# Fitting a nanobody to a DUF1659 protein

The starting design is a 117-residue nanobody that lies against a helix and the neighboring loop and strand of its target, a DUF1659 domain-containing protein from Mitsuokella. All structures and binding effects here are computed, not measured.

Target: MATQRTNITTSLKIKVENGTTNTGTVKYATRTFSSINPEISDEDLLAVGQGLGALQSHDVGDIQRLENATMITG

Starting design: QVQLQESGGGLVQAGGSLRLSCKASGIISSFSFETWYRQAPGKERELVALILSSGNTLTVDSVKGRFTISRDNVQNTVYLEMNNLKPEDTAVYYCNAYSLRTGAHYWGQGTQVTVSS

Predicted structure:
């Protein structure tokens, strides 16, 4: 039986600048969009992150794709 | 110049359905994605659903299973099918289109949806 991934979930995370630390390091807040179709391409997801991020009042940092899955023997 | 026009809003009882339309006109070729947002009185505007040029969609959890976004590329129209409406869905609904190439967002004027209990 081959190992399989099941219950695959995909989230988009947008880091936006949210102030600075006492030492001047930029702090980030995270906007998360869950339940994204796992078949979405990296290119499309990046475009979404950039577009949605551009509506934020703060500068956009990293745009991240988070995938979660349960591993089973099939 | 790109123009977006929403239609289909109105007054509906809880449990009812509405279909919003967003027709795009003007010169611009393809958008990267189109989005529906909503804003209730005294609240921040929030994302409801998004459709990419590829056809992939994203729907927020609060409306998942009740709202469906779709696009007719021949008519340059994006739809939001809203079913099983609740009073908390009451808001002005805005259509938005985003072009990655220009970095521009284009907004419609909004259409009011009112759900009575």
């Amino acid at each position: 039986m081959a190992t399989q991934r099941t219950n695959i979930t995909t989230s988009l995370k947008i880091k936006v600048e949210n102030g600075t630390t006492n030492t001047g390091t930029v702090k980030y807040a995270t906007r998360t969009f869950s339940s994204i179709n796992p078949e979405i391409s990296d290119e499309d997801l990046l475009a979404v992150g950039q577009g949605l991020g551009a509506l934020q009042s703060h500068d956009v940092g990293d745009i991240q794709r988070l995938e979660n899955a349960t591993m089973i023997t099939g | 110049q790109v123009q977006l026009q929403e239609s289909g809003g109105g007054l509906v009882q809880a449990g009812g359905s509405l279909r919003l339309s967003c027709k795009a006109s003007g010169i611009i070729s393809s958008f990267s994605f189109e989005t529906w947002y909503r804003q209730a009185p005294g609240k921040e505007r929030e994302l409801v659903a998004l459709i990419l040029s590829s056809g992939n969609t994203l729907t927020v959890d609060s409306v998942k299973g009740r709202f469906t976004i779709s696009r007719d590329n021949v008519q340059n129209t994006v739809y939001l099918e809203m079913n099983n409406l609740k009073p908390e869905d009451t808001a002005v609904y805005y259509c938005n289109a985003y072009s990655l190439r220009t970095g521009a967002h284009y907004w419609g004027q909004g259409t009011q949806v009112t759900v009575s209990s």

Numbering is sequential along each chain, and substitutions always belong to the binder. Binder Phe33 and Leu50 cover Val48 and Leu52 of the target helix, while binder Tyr37, His105 and Trp107 gather around target Leu55.

## 1. L50Y and L52Q

In CDR2, binder Leu50 touches target Val48 and Leu52, and binder Leu52 touches target Ile40, Asp44 and Val48. How do tyrosine and glutamine compare?

Prediction: The pair is computed to be highly unfavorable, and no reliable pose emerges. Added bulk and polarity may suit this largely nonpolar patch poorly.

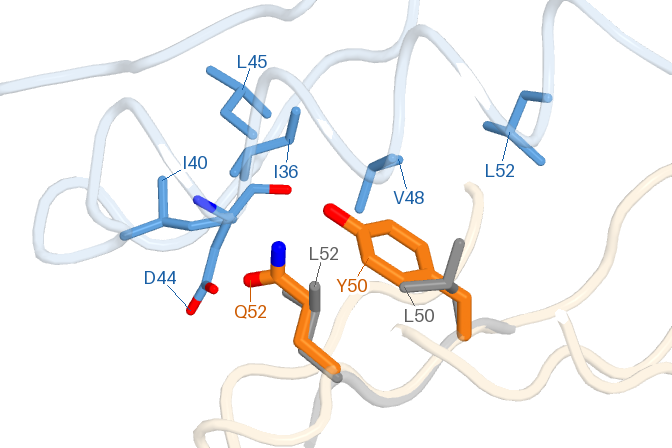
L50Y and L52Q overlaid on the earlier pose, with old side chains gray, new ones orange, and target residues including Asp44, Val48 and Leu52 blue. Here and below, any dashes link polar atoms that lie close in one sampled model; a bond that most other predictions lack is treated as absent in the text.

## 2. F33W and Y98R

Phe33 in CDR1 covers target Val48, Gly51 and Leu52, and Tyr98 in CDR3 rests on the same glycine. What do tryptophan and arginine bring?

Prediction: This candidate is far inferior by the score and cannot be placed with confidence. The larger ring may crowd the helix, or the charge may be unwelcome.

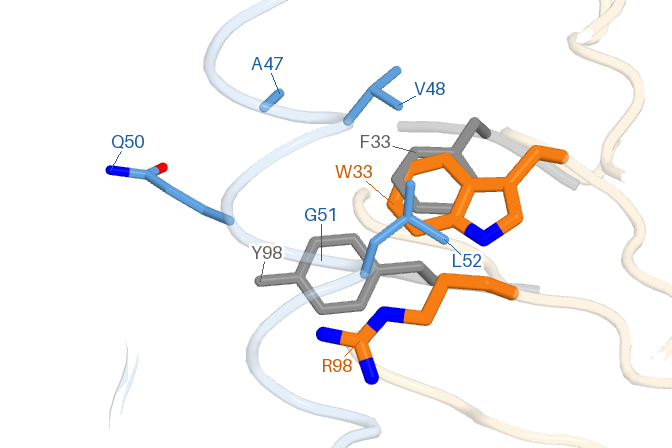
F33W and Y98R beside target Val48, Gly51 and Leu52.

## 3. S54K and Y98R

Ser54 in CDR2 hydrogen-bonds to target Asp44, and binder Tyr98 covers target Gly51. What if both become positively charged?

Prediction: The substitutions are predicted to impair binding severely, leaving the pose uncertain. Lysine could pair with aspartate in principle, but may be too long here.

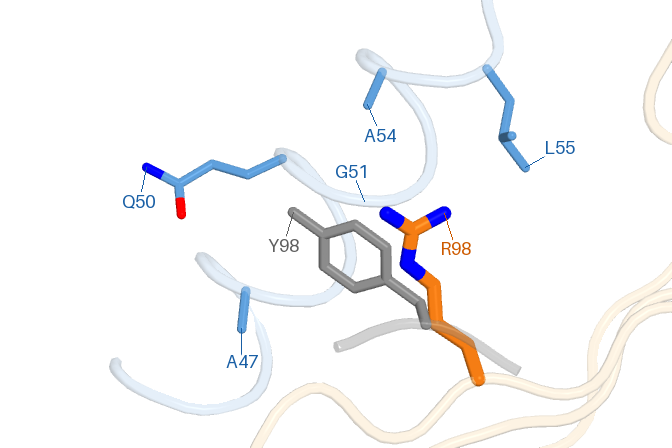
Y98R near target Gln50, Gly51 and Ala54.

## 4. F33H, S54T and Y98H

Binder Phe33 and Tyr98 meet over target Gly51, while binder Ser54 bonds to target Asp44. How do other rings and another hydroxyl fare?

Prediction: The trio is computed to be very unfavorable, with no dependable pose. Smaller, more polar histidines may cover the helix less well.

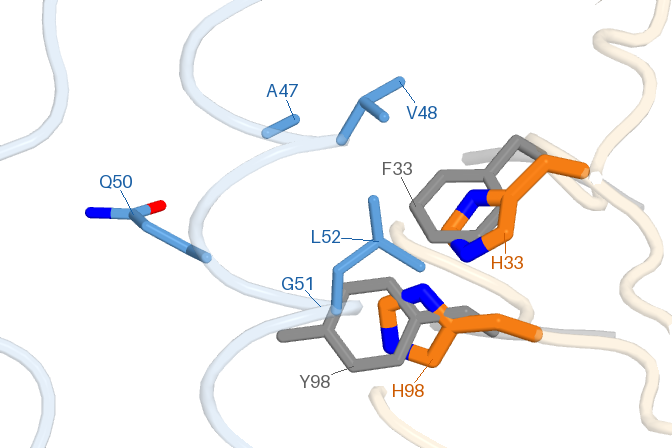
F33H and Y98H with target Val48, Gly51 and Leu52.

## 5. F31I and S99I

Neither Phe31 in CDR1 nor Ser99 in CDR3 touches the target steadily. What does isoleucine do at both positions?

Prediction: The pair is predicted to improve binding, and this candidate becomes the current lead. Neither isoleucine makes steady contact, but binder Leu47 gains target Leu52 and binder Leu100 gains target Ala47, while binder Leu52 loses target Ile40. The effect may be indirect, through loop shape.

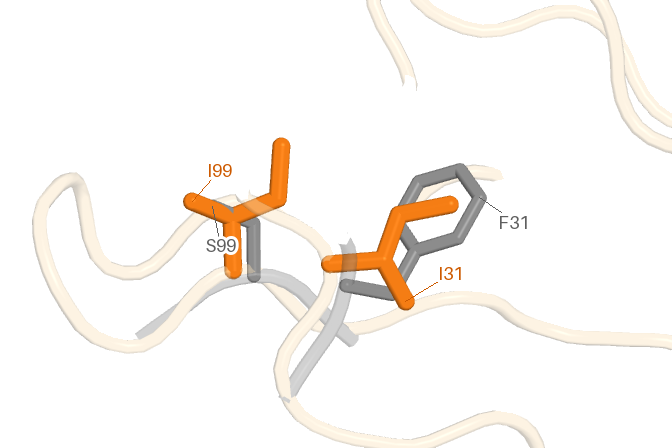
F31I and S99I, with no target residue close enough to draw.

## 6. N56S and Y98H

In the current lead, Asn56 of CDR2 hydrogen-bonds to target Asn37 and touches target Ile40. Binder Tyr98 still covers target Gly51. What happens when both shrink?

Prediction: By the score, the result is far inferior, and its pose is unresolved. Serine may fall short of the target loop, and histidine offers less nonpolar surface.

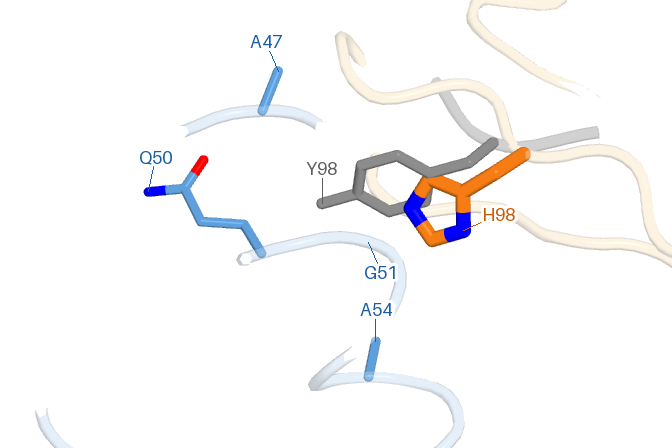
Y98H near target Ala47, Gln50 and Gly51.

## 7. L50E, N56E and Y98D

Binder Leu50 touches target Val48 and Leu52, binder Asn56 meets target Asn37 and Ile40, and binder Tyr98 meets target Gly51. Do acids suit these sites?

Prediction: They are predicted to impair binding greatly, and no convincing pose remains. Burying negative charges against a nonpolar helix face is probably costly.

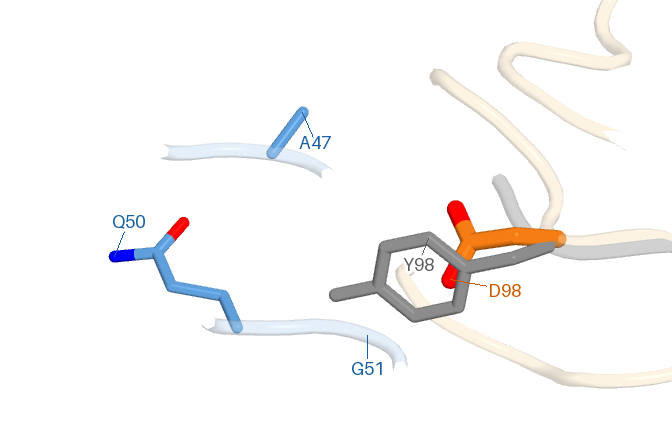
Y98D overlaid on the earlier pose, with target Ala47, Gln50 and Gly51.

## 8. L52R, L100D and H105K

Binder Leu52 lies against target Asp44 and Val48. In CDR3, Leu100 touches target Ala47 and Gln50, while His105 touches target Leu55 and hydrogen-bonds to the backbone of target Gly51. What does charge do here?

Prediction: It is computed to be strongly unfavorable, giving no trustworthy pose. Losing nonpolar packing or the backbone bond could be responsible.

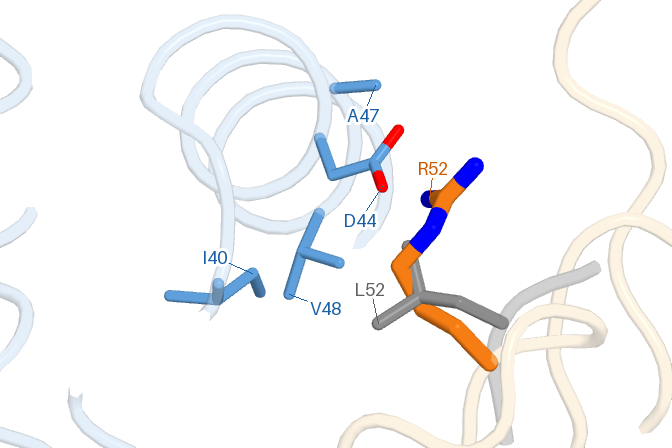
L52R among target Ile40, Asp44 and Val48.

## 9. S54E and Y98Q

Binder Ser54 bonds to target Asp44, and binder Tyr98 rests on target Gly51. Can glutamate and glutamine fill these roles?

Prediction: The candidate is much inferior by the score, with no clear placement. Glutamate may repel the aspartate, and glutamine lacks a ring to lay over the glycine.

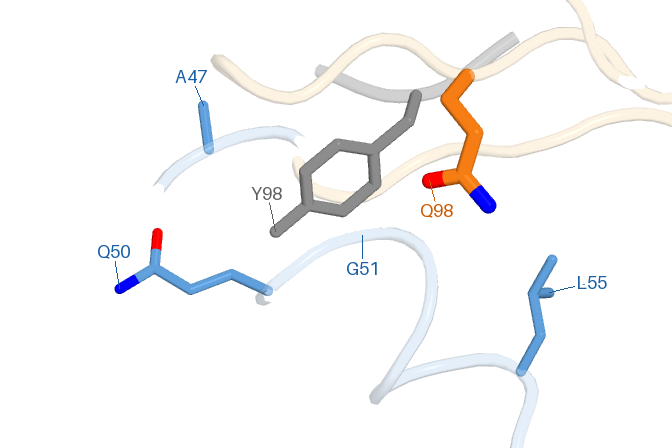
Y98Q near target Gln50, Gly51 and Leu55.

## 10. N56H and L58I

In CDR2, Asn56 meets target Asn37 and Ile40, and Leu58 touches target Phe33 and Ile36. What follows from adding a ring and moving a branch?

Prediction: The pair is computed to be favorable and joins the current lead. Binder His56 keeps the hydrogen bond and now lies along target Asn37, Glu39 and Ile40, while binder Ile58 retains leucine's partners. Broader loop coverage may help, although both substitutions could contribute.

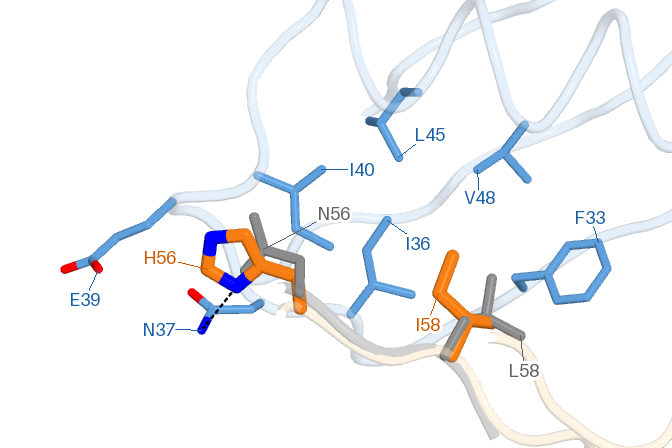
N56H and L58I with target Phe33, Ile36, Asn37, Glu39 and Ile40.

## 11. H56N, Y98F and A104R

Binder His56 lines the target loop, binder Tyr98 covers target Gly51, and Ala104 in CDR3 has no steady partner. What comes of changing all three?

Prediction: The candidate is about level by the score, so the current lead stays. Binder Asn56 keeps its hydrogen bond but loses target Glu39, and binder Arg104 finds no steady partner. Binder Phe98 still covers the glycine, suggesting that the hydroxyl is dispensable, though opposing effects could cancel.

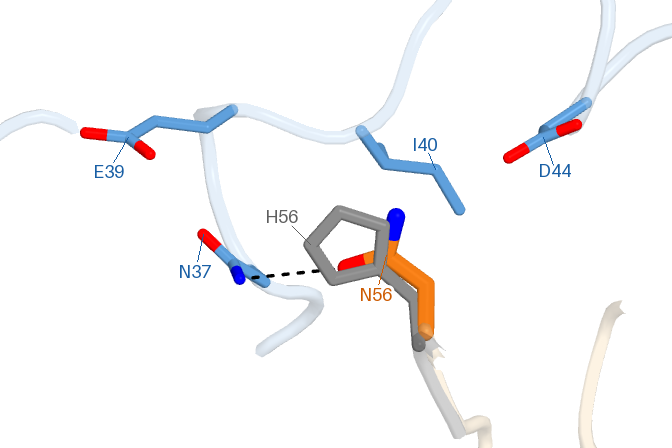
H56N beside target Asn37, Glu39 and Ile40.

## 12. S32Y, Y98R and L100I

Ser32 in CDR1 grazes target Ala47, which binder Leu100 also touches, and binder Tyr98 sits on target Gly51. How does this reshuffle fare?

Prediction: It is predicted to impair binding. Binder Tyr32 touches target Ala47 and hydrogen-bonds to target Asp44, and binder Arg98 still reaches the glycine. However, binder Ile100 disengages, binder Ser54 loses its bond, and binder Phe33 loses target Ala47 and Leu52. The gains seem to come at the expense of established contacts.

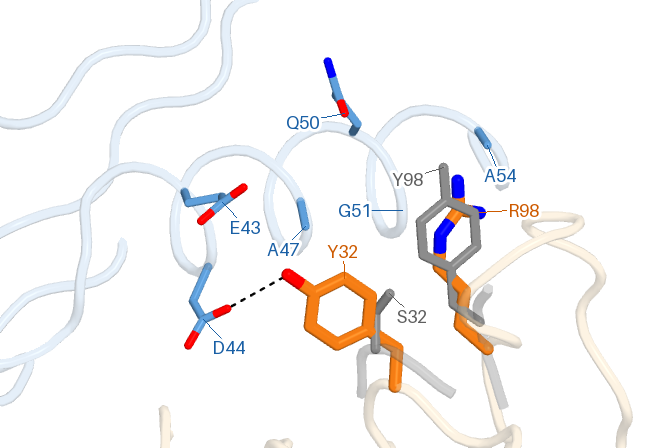
S32Y and Y98R with target Asp44, Ala47 and Gly51.

## 13. S30A and Y98F

Ser30 in CDR1 makes no lasting contact, while binder Tyr98 touches target Gly51. Do their hydroxyls matter?

Prediction: Removing them is computed to be roughly neutral, and the current lead stands. Binder Ala30 remains uninvolved, binder Phe98 touches target Gln50 and Gly51, and binder His56 loses its hydrogen bond. The ring alone again appears sufficient.

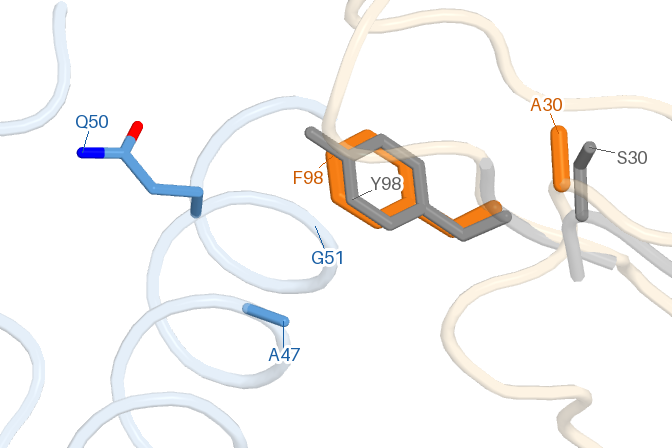
S30A and Y98F, shown with target Ala47, Gln50 and Gly51.

## 14. F33Y and S54N

Binder Phe33 spans target Ala47, Val48, Gly51 and Leu52, and binder Ser54 bonds to target Asp44. What do extra hydrogen-bonding groups offer?

Prediction: This candidate is inferior by the score. Binder Tyr33 bonds to the backbone of target Leu52 but gives up packing there and at target Ala47. Binder Asn54 keeps the aspartate bond, while binder His56 loses its bond. The new polar contact may not repay the lost packing.

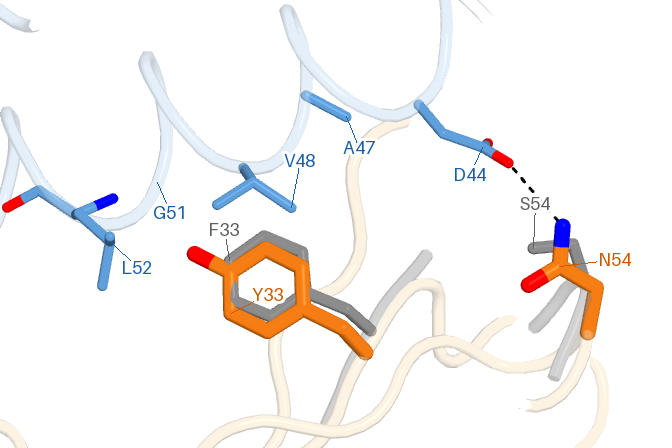
F33Y and S54N with target Asp44, Val48, Gly51 and Leu52.

## 15. L52E, H56Y and Y98K

Binder Leu52 touches target Asp44 and Val48, binder His56 lines the target loop, and binder Tyr98 covers target Gly51. What about two charges and a larger ring?

Prediction: Together they are predicted to impair binding sharply, without a credible pose. Glutamate beside target Asp44 is one plausible cause.

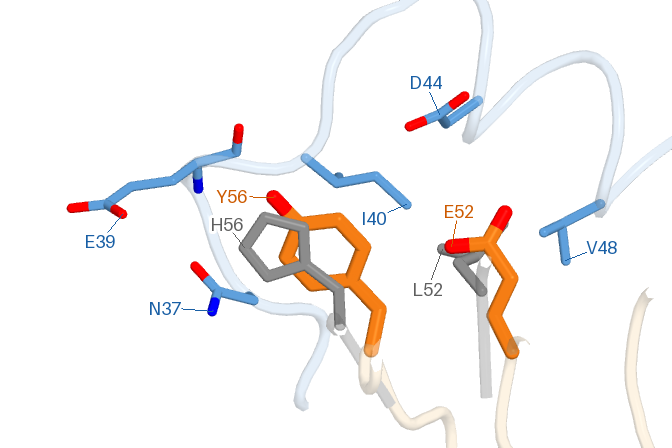
L52E and H56Y near target Asn37, Ile40, Asp44 and Val48.

## 16. S32T, T57I and Y98F

Binder Ser32 brushes target Ala47, Thr57 in CDR2 has no steady partner, and binder Tyr98 covers target Gly51. What if all become less polar?

Prediction: Superior by the score, this candidate becomes the current lead. The substituted positions keep their contacts or lack of them. Binder Ile58 gains target Val48 and binder Val60 gains target Phe33, while binder His56 loses its hydrogen bond and binder Leu100 leaves target Ala47. CDR2 may settle differently, but no single substitution can be credited.

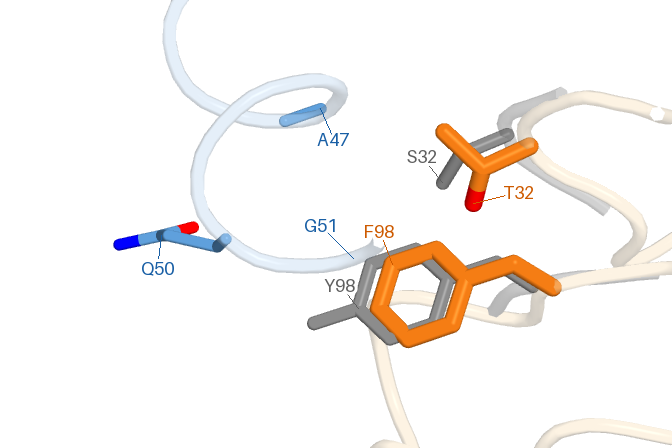
S32T and Y98F with target Ala47, Gln50 and Gly51.

## What this target wants

Candidate 16 is the best overall, carrying F31I, S32T, N56H, T57I, L58I, Y98F and S99I. It is far superior to the start by the score, with moderate confidence in its predicted interface.

Final design: QVQLQESGGGLVQAGGSLRLSCKASGIISSITFETWYRQAPGKERELVALILSSGHIITVDSVKGRFTISRDNVQNTVYLEMNNLKPEDTAVYYCNAFILRTGAHYWGQGTQVTVSS

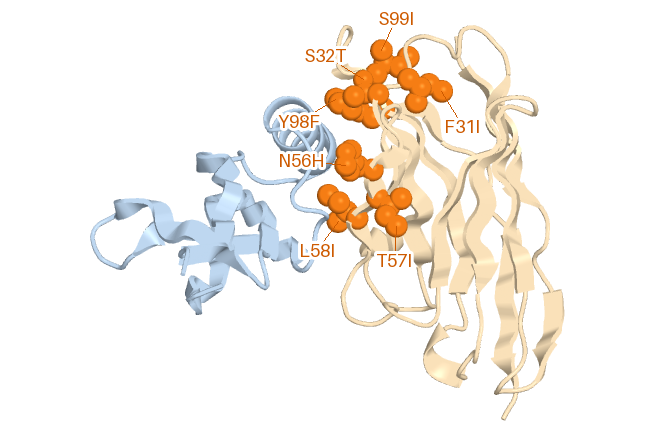
The final complex, with the target pale blue, the binder pale orange, and side chains that differ from the start as orange spheres.

The predictions favor nonpolar cover for the target helix, supplied by binder Phe33, Leu47, Leu50, Leu52 and Ile58, with binder Tyr37 and Trp107 against target Leu55. Target Gly51 has no side chain and seems to welcome flat rings: phenylalanine or tyrosine at binder position 98, and binder His105 with its backbone bond. At the edge, they favor small, polar Ser54 on the binder facing target Asp44, and binder His56 along the target loop.

Isoleucines at binder positions 31, 57 and 99 accompany predicted gains without steady contact. The combinations to avoid are those that put charge or extra polarity at binder positions 33, 50, 52 or 98, or a long charged side chain at 54.